# Sequence changes in an antibody Fv modelled against a Bacillus single-stranded DNA-binding protein

Target, single-stranded DNA-binding protein from Bacillus: MSNASNIFMLTGHTGKKLTKVIQGEKTFVYVSLAVKRNFKNSMGEYETDWVNLVAYNKVADYLDGLEAGSLLSVLGYISSFKKIKDNQVTQDQSLVIEQFNILNRKGAKS

Starting Fv, with heavy and light chains each numbered sequentially: VH: QVQLQQPGTELVKPGASVKLSCKASGYTSTFSLMHWVKQRPGQGLEWIGHIFTGNGEINYNEKFKRMATLTVDKSSSTAYMQLSSLTSEDSAVYYCARAVFGLLQLKEYWGQGTSVTVSS VL: EIQMTQTTSSLSASLGDRVTISCRASQDIRPILNWYQQKPDGTVKLLIYYAEELASGVPSRFSGSGSGTDYSLTISNLEQEDIATYFCQQSYYDPLTFGGGTKLEIK

Computed backbone of the complex, before any changes:
């Protein structure tokens, strides 16, 4: 749950259609957002940061079915967890969506 | 007290343009979505479009795309809608509404509306 | 575009009553549905978003429900300040569309 000490906000285009995954009693959706940088690289091009997020339960239900290329604004919190890789404990992070606004569907233009 | 300020009335001649303002009181978030809504007398609400203040991305209702232009001025915390080639059917109250993230709940603020009258 | 239908255009109730206002979408809107209150002076306020989530500052006597195509707004323990017109609005498909409204009056 987000609070004043742990908040992220992002806006970007979805990379693929959002599809709910049901695993036991858990429901979740993985979201990949293309977030465009506001500055050019050495080649004169704007680069994109691909950010992976997750939504759970009701939020997953709300986002399920949103088409690729949709413009989505999100707010949430960053959770951390430990995982074991090559017999070593490492920290990993999950960006959990709590609130969202769908700005453009299917990449529609004005 | 009032989050969004809109002028109360605008009188416009047929065929002219009007630029309606919607000023946010002293605070602007780059993660706010500004909607514009039309309501003719005695009728329901009709969505005109919205503009995202963070990147300026606009989404128009196709019905209004040829006559409405949405802009924002971040330095004055003001959103604008220009309506062009006005006819008497464009006489209506025009609302702005600002959707923002709250800590626990989504927040949405509405202006009091601008009454536009198109008459010769 | 998505048609939002509120078949009851006007409704009368007594103070303290439980009132339910219905809204139907022409197709599945993935419960991305809002409810708005418009007071007689023209003031508009968001009550419910995502079909069932209470907006900031809205009294808990308001609740929303529904999924797919069928949605409702319930006002329990009706109060004098609840005299208003209530609109549903879907925001899943472009363009965003409103229902025709249900005017609530106190007997």
């Amino acid at each position: 749950m987000s609070n004043a000490s742990n908040i992220f906000m992002l806006t970007g285009h979805t990379g693929k259609k959002l599809t709910k995954v049901i695993q036991g009693e858990k429901t979740f959706v993985y979201v990949s957002l293309a977030v465009k940088r506001n500055f050019k690289n050495s080649m004169g091009e704007y680069e994109t940061d691909w950010v992976n997020l997750v939504a759970y339960n009701k939020v997953a239900d709300y986002l399920d079915g949103l088409e690729a290329g949709s413009l989505l604004s999100v707010l949430g919190y960053i959770s951390s967890f430990k995982k074991i890789k090559d017999n070593q404990v490492t920290q990993d992070q999950s960006l959990v969506i709590e609130q969202f606004n769908i700005l453009n569907r299917k990449g529609a233009k004005s | 007290q009032v989050q969004l300020q809109q002028p109360g009335t605008e009188l416009v001649k047929p065929g002219a343009s009007v630029k309606l303002s919607c000023k946010a009181s002293g605070y602007t978030s780059t993660f706010s979505l500004m909607h514009w809504v039309k309501q003719r007398p005695g009728q329901g609400l009709e969505w005109i479009g919205h503009i995202f203040t963070g990147n300026g991305e606009i989404n128009y209702n196709e019905k209004f795309k040829r006559m409405a232009t949405l802009t924002v001025d971040k330095s004055s915390s003001t959103a604008y809608m220009q309506l062009s080639s006005l006819t008497s059917e464009d006489s209506a109250v025009y609302y702005c509404a600002r959707a923002v993230f709250g800590l626990l709940q989504l927040k949405e603020y509405w202006g009091q509306g601008t009454s536009v009258t198109v008459s010769s | 575009e998505i048609q939002m239908t509120q078949t009851t255009s006007s409704l009368s109730a007594s103070l303290g009553d439980r009132v339910t206002i219905s809204c139907r979408a022409s197709q599945d809107i993935r419960p991305i549905l809002n409810w708005y209150q418009q007071k007689p002076d023209g003031t508009v306020k968001l009550l419910i978003y995502y079909a069932e989530e209470l907006a900031s500052g809205v009294p808990s006597r308001f609740s929303g429900s529904g999924s797919g195509t069928d949605y409702s707004l319930t006002i329990s323990n009706l109060e004098q300040e609840d005299i208003a017109t209530y609109f549903c609005q879907q925001s899943y498909y472009d363009p965003l569309t409103f229902g025709g409204g249900t005017k609530l009056e106190i007997k």

All structures and outcomes below come from computational prediction, not measurement, and real binding may differ.

Round 1. Heavy L104V + light Y50P was predicted to be deleterious. Light Y50, in CDR-L2, had rested against target Y62 and F100 and hydrogen-bonded to the F100 backbone, while heavy L104, in CDR-H3, only grazed the target. The variant could not be placed with confidence. Proline lacks both the aromatic ring and the hydroxyl of tyrosine, a plausible cost, although the two changes were not separated.

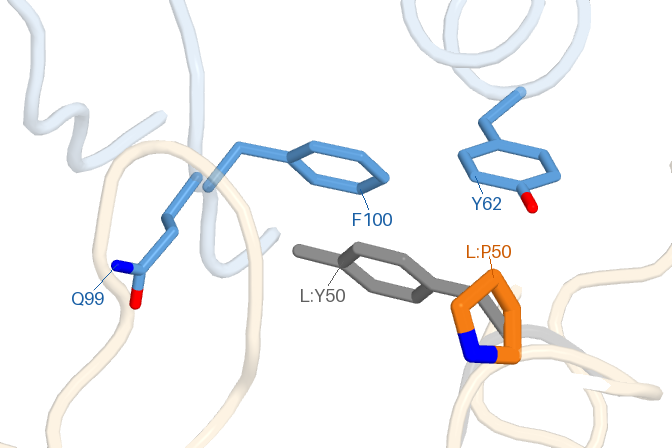
Light Y50P near target Y62, Q99 and F100, with the old side chain in gray, the new one in orange and target residues in blue. Dashes in these pictures mark polar contacts in a single prediction; the text follows the consensus of the predictions, so the two can differ.

Round 2. Heavy F31L lowered computed binding sharply. In the parent sequence, this CDR-H1 phenylalanine lay against target M9 and L10, whereas leucine gave no reliable binding geometry. Both residues are nonpolar, so the site probably needed the size or flat face of the ring as well as its hydrophobicity.

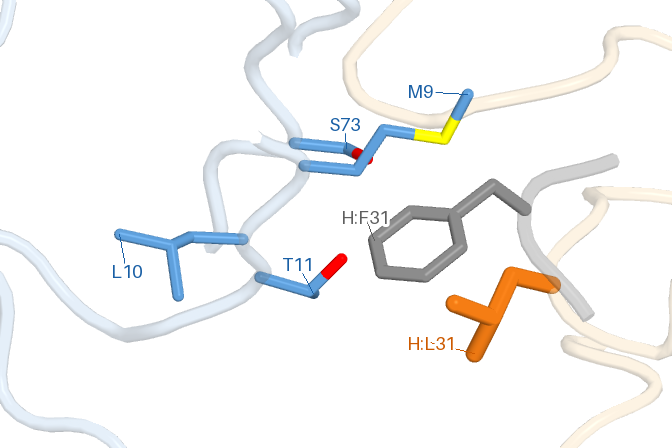
Heavy F31L near target M9, L10, T11 and S73.

Round 3. Heavy F52Y was predicted to be strongly deleterious. The CDR-H2 phenylalanine had contacted target T11, S73 and L103, and the tyrosine variant had no well-defined placement. Tyrosine adds only a hydroxyl, which may have lacked room or a hydrogen-bonding partner.

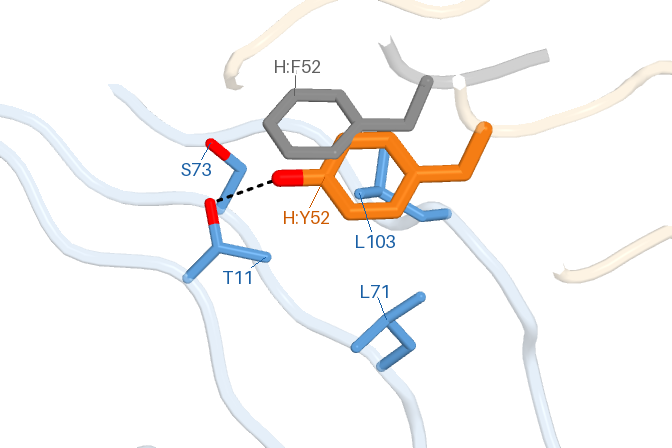
Heavy F52Y near target T11, L71, S73 and L103.

Round 4. With light D94G, computed binding fell steeply. The CDR-L3 aspartate had formed a salt bridge with R105 in a target loop, and no dependable complex emerged without it. Glycine removes the charge and loosens the backbone, either of which could have contributed.

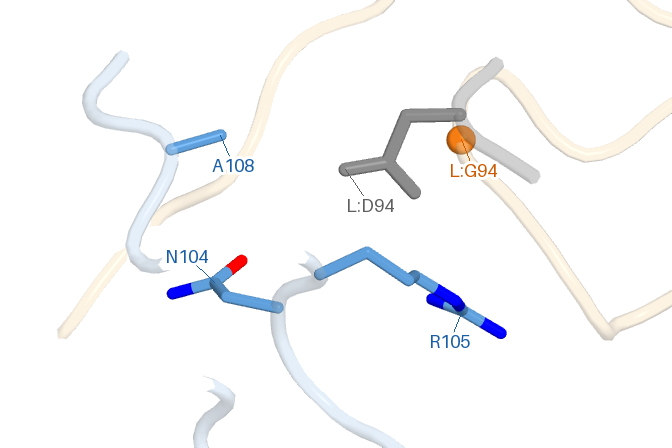
Light D94G near target N104, R105 and A108.

Round 5. Light R30L + light L96Q was predicted to be highly deleterious. Light R30, in CDR-L1, had only brushed target Y62, D64 and G65, and light L96, in CDR-L3, had only brushed target R105. The variant's position on the target was uncertain. Such marginal contacts did not account for so large a loss or show which change caused it.

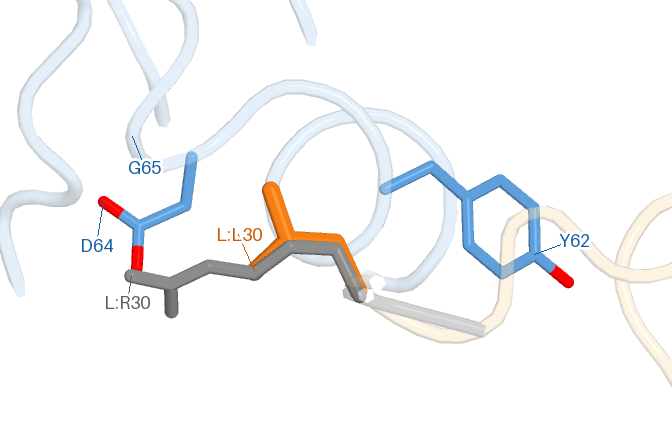
Light R30L near target Y62, D64 and G65.

Round 6. Heavy G54L was predicted to be beneficial and entered the parent sequence. The CDR-H2 glycine had made no consistent contact, but leucine reached M9 on a target strand. Covering this nonpolar methionine probably outweighed the loss of a hydrogen bond between the light Y92 backbone and target R105.

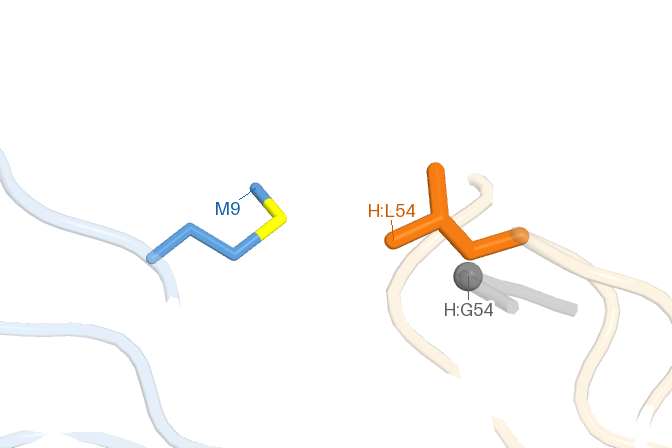
Heavy G54L near target M9.

Round 7. Computed binding dropped far below that of the parent sequence with heavy F31R. By this stage, heavy F31 sat against target M9, S73, V74, L75, Q99 and F100, a largely nonpolar strand surface. The arginine variant was not confidently placed. Burying a charge there would be costly, and together with round 2 the result suggested a need for the aromatic ring.

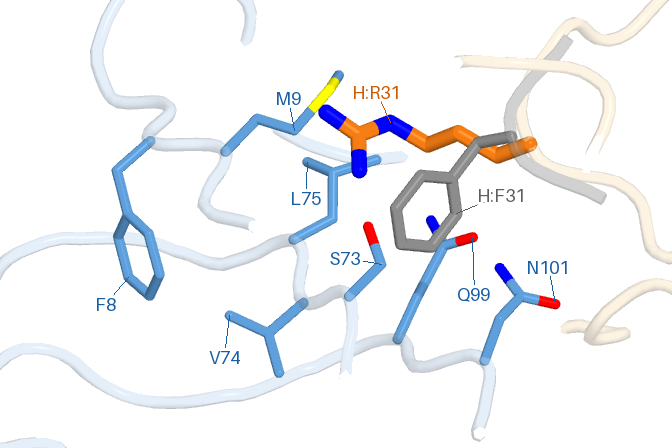
Heavy F31R near target F8, M9, S73, V74, L75, Q99 and N101.

Round 8. Light S91D raised computed binding and was carried forward. The CDR-L3 serine had hydrogen-bonded to target R105 through its own backbone. Aspartate kept that bond and added a salt bridge to the same arginine, so better charge complementarity was the likely source of the gain.

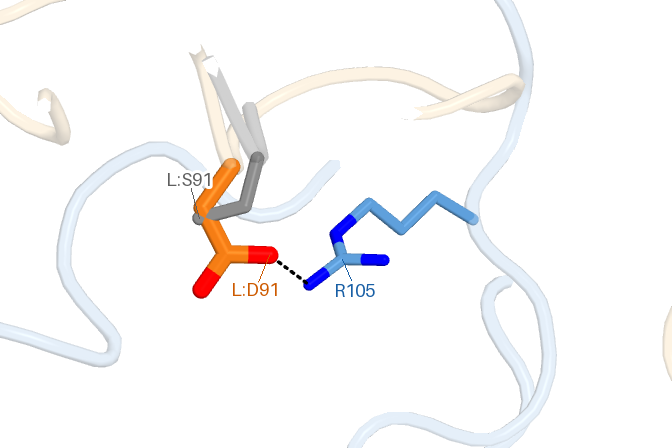
Light S91D near target R105.

Round 9. Light R30Y was predicted to be strongly deleterious. In the current parent sequence, light R30 formed a salt bridge with target D64, despite lying near the like-charged target K17. Tyrosine made no lasting contact, although a backbone hydrogen bond appeared between heavy L103 and target E98. The pairing with D64 was apparently worth more than relief from the nearby positive charge.

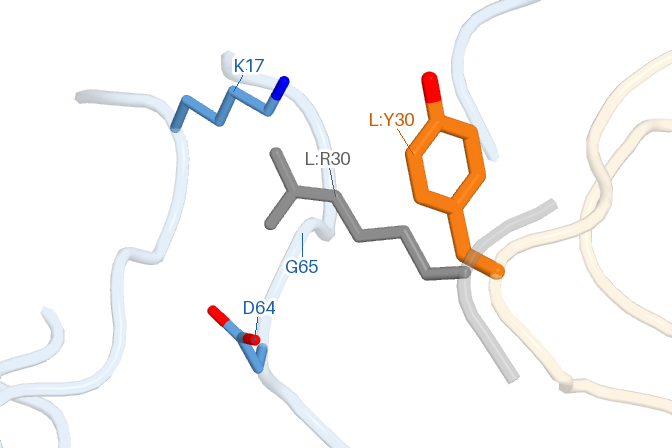
Light R30Y near target K17, D64 and G65.

Round 10. Heavy V100Q + heavy L103A increased computed binding, and both CDR-H3 changes joined the parent sequence. Heavy V100 had skimmed target Q99, F100 and N101, and glutamine made no stable contact. Heavy position 103 remained marginal near target E98 and Q99.

The main differences lay elsewhere. A backbone hydrogen bond with target F100 passed from heavy F101 to heavy G102, heavy L104 gained contact with target V59, and the heavy F31 backbone bonded to target N101. Heavy F101 lost contact with target Y62, and heavy N59 lost its bond to the target L103 backbone. The pair may have let CDR-H3 settle more favorably, but neither change could be credited alone.

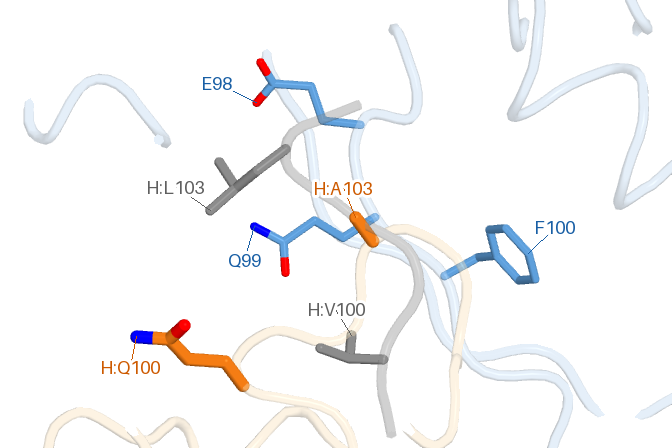
Heavy V100Q + heavy L103A near target E98, Q99 and F100.

Round 11. Light Y50W caused a large fall in computed binding. Tyrosine had lain along the target helix at K58, D61 and Y62, whereas tryptophan retained only Y62. Heavy L104 also lost target K58 and V59, and the bond between heavy G102 and target F100 disappeared. The larger ring probably fitted poorly and disturbed CDR-H3, consistent with a preference for tyrosine's shape.

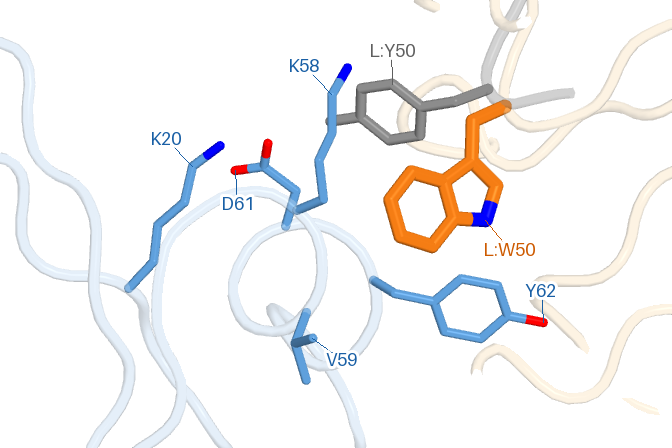
Light Y50W near target K20, K58, V59, D61 and Y62.

Round 12. The reversion light D91S was predicted to be deleterious. Both residues hydrogen-bonded to target R105 through their backbone, and the salt bridge of round 8 was not evident in this parent sequence. With serine, heavy L104 lost target V59, while light D94 gained a bond to the target R105 backbone. A negative charge near the arginine may have helped even without a persistent salt bridge.

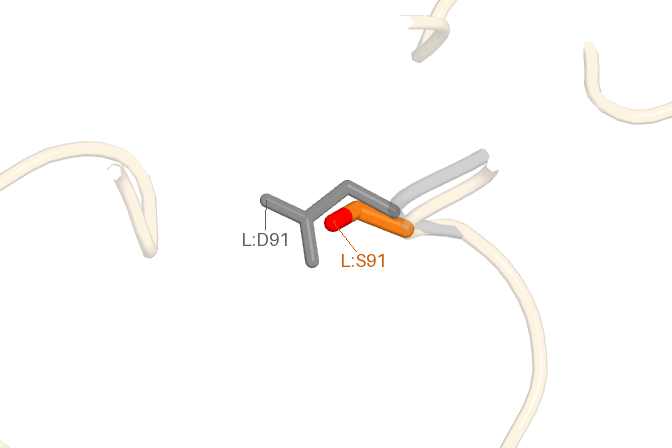
Light D91S, with no target residue close enough to be drawn.

Round 13. Light Y93R was predicted to be neutral and was not retained. The CDR-L3 tyrosine had rested on target A108. Arginine instead formed a salt bridge with target E67 and a hydrogen bond to the target G65 backbone, but approached the positive target K17. Repulsion and the lost packing may have offset the new polar contacts.

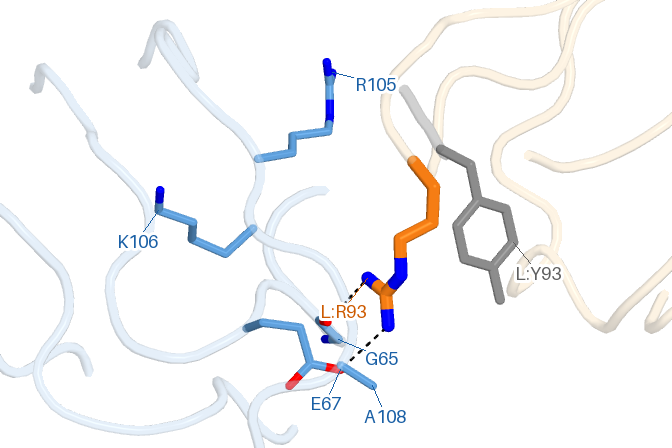
Light Y93R near target G65, E67, R105, K106 and A108.

Round 14. Heavy L106F + light Y92Q reduced computed binding substantially. Heavy L106, in CDR-H3, had only grazed target Y62, and phenylalanine found no consistent contact. Light position 92 exchanged its backbone bond to target R105 for a bond to the target G65 backbone. The Fv shifted, gaining some contacts but separating heavy G102 from target F100 and heavy L104 from the helix. This displacement may explain the loss, but could not be assigned to either change.

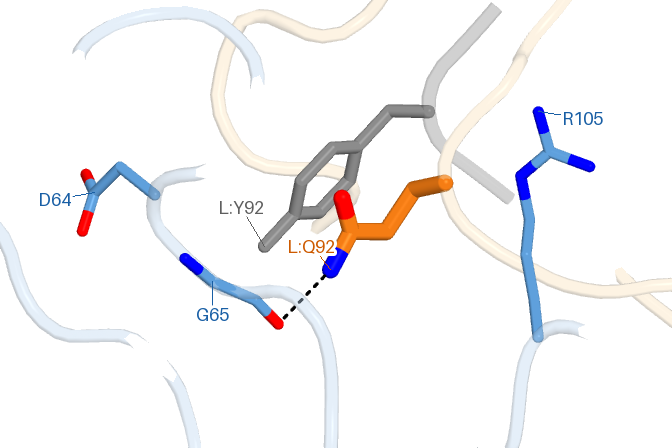
Light Y92Q near target D64, G65 and R105.

Round 15. Heavy Q105F + light R30K was predicted to be markedly deleterious. Heavy Q105, in CDR-H3, had contacted target F100 and I102 and hydrogen-bonded to the I102 backbone. Phenylalanine, whose side chain cannot make that bond, lay against target Y62 instead. Lysine at light position 30 stayed near target K17 but lost the salt bridge to target D64, and heavy G102 again lost its backbone bond. Each change thus removed a polar interaction, and either could have been responsible.

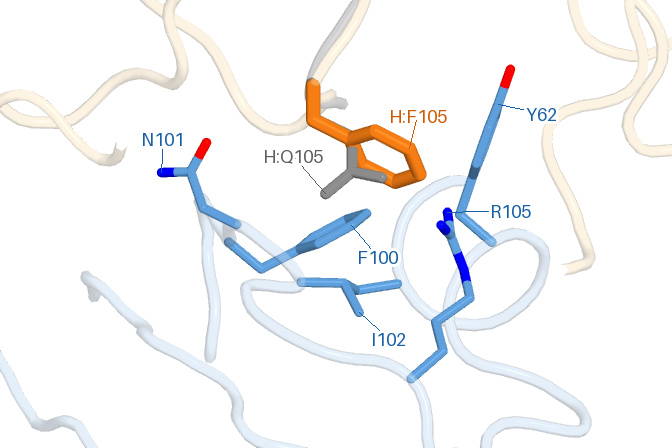
Heavy Q105F near target Y62, F100, N101, I102 and R105.

Round 16. Computed binding went down sharply with heavy L106R. Leucine had made only glancing contact with target Y62, whereas the arginine residue hydrogen-bonded to target N101 and, through its backbone, to target Q99. However, the Fv moved, and heavy F31 left target S73, V74 and L75 while gaining target L10. As in round 14, a larger residue here accompanied a shift, and the new bonds apparently did not repay the lost packing.

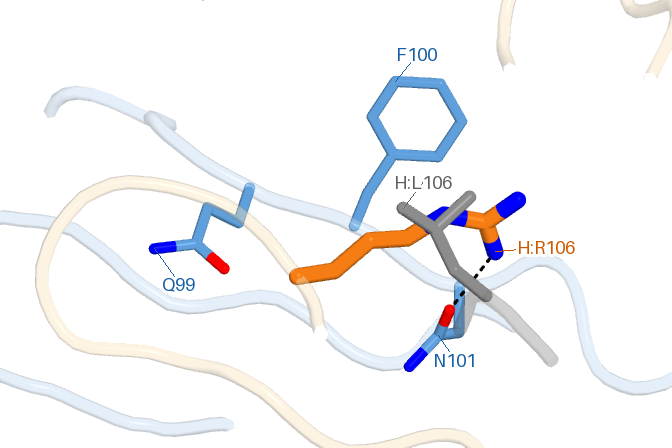
Heavy L106R near target Q99, F100 and N101.

Round 17. Light Y92L was predicted to be deleterious. Leucine preserved the backbone hydrogen bond to target R105, while light Y49 gained contact with target Y62 and light D94 bonded to the target R105 backbone. These contacts did not explain the decline. The tyrosine ring may have supported the shape of CDR-L3.

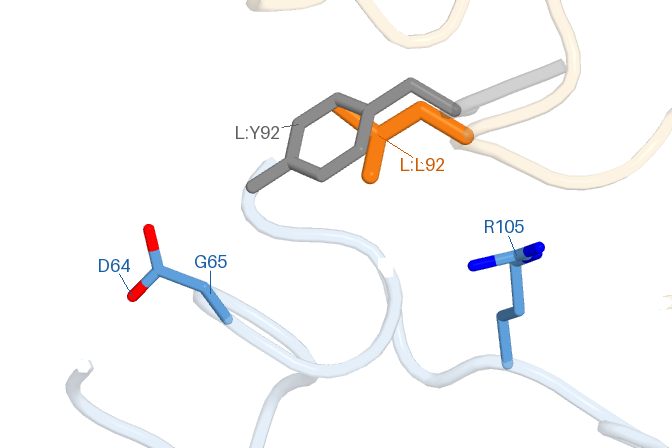
Light Y92L near target D64, G65 and R105.

Round 18. Heavy L33H brought a large decrease in computed binding. The CDR-H1 leucine had been seated against target N101, and the histidine variant yielded no trustworthy arrangement. A rigid, polar ring probably suited this space less well than a branched aliphatic side chain.

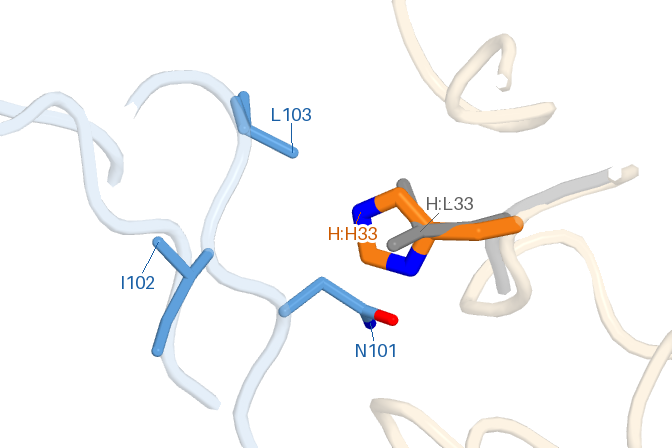
Heavy L33H near target N101, I102 and L103.

The best design overall carried heavy G54L + heavy V100Q + heavy L103A + light S91D. Its predicted binding was far better than that of the starting Fv, and its interface was modelled with confidence.

Final Fv: VH: QVQLQQPGTELVKPGASVKLSCKASGYTSTFSLMHWVKQRPGQGLEWIGHIFTLNGEINYNEKFKRMATLTVDKSSSTAYMQLSSLTSEDSAVYYCARAQFGALQLKEYWGQGTSVTVSS VL: EIQMTQTTSSLSASLGDRVTISCRASQDIRPILNWYQQKPDGTVKLLIYYAEELASGVPSRFSGSGSGTDYSLTISNLEQEDIATYFCQQDYYDPLTFGGGTKLEIK

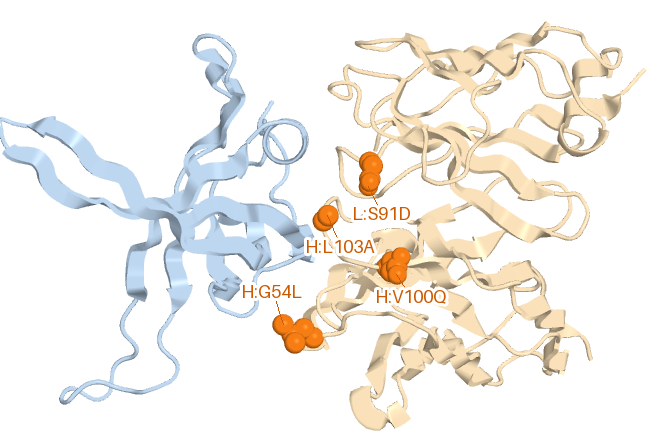
The final complex, with the target in pale blue, the Fv in pale orange and side chains that differ from the start as orange spheres.

On the target strands, the predictions favored nonpolar side chains: phenylalanine at heavy 31 over M9, V74, L75 and F100, phenylalanine at heavy 52 against S73 and L103, leucine at heavy 54 on M9, and leucine at heavy 33 against N101. The favored CDR-H3, containing heavy Q100 and A103, bonded to the target F100 and I102 backbone through heavy G102 and Q105. The target helix around K58 and Y62 was best met by heavy L104 and light Y50, with light E53 pairing with K58. At the target loops, the predictions favored complementary charge: aspartates at light 91 and 94 near R105, and arginine at light 30 opposite D64. Tyrosine was preferred at light 92, while light 93 tolerated arginine.

The predictions argued against replacing the phenylalanines at heavy 31 and 52 even conservatively, putting a polar ring at heavy 33, enlarging light 50 or heavy 106, or removing the charges facing target D64 and R105. They also disfavored new hydrogen bonds gained at the expense of heavy F31 packing on the target strands.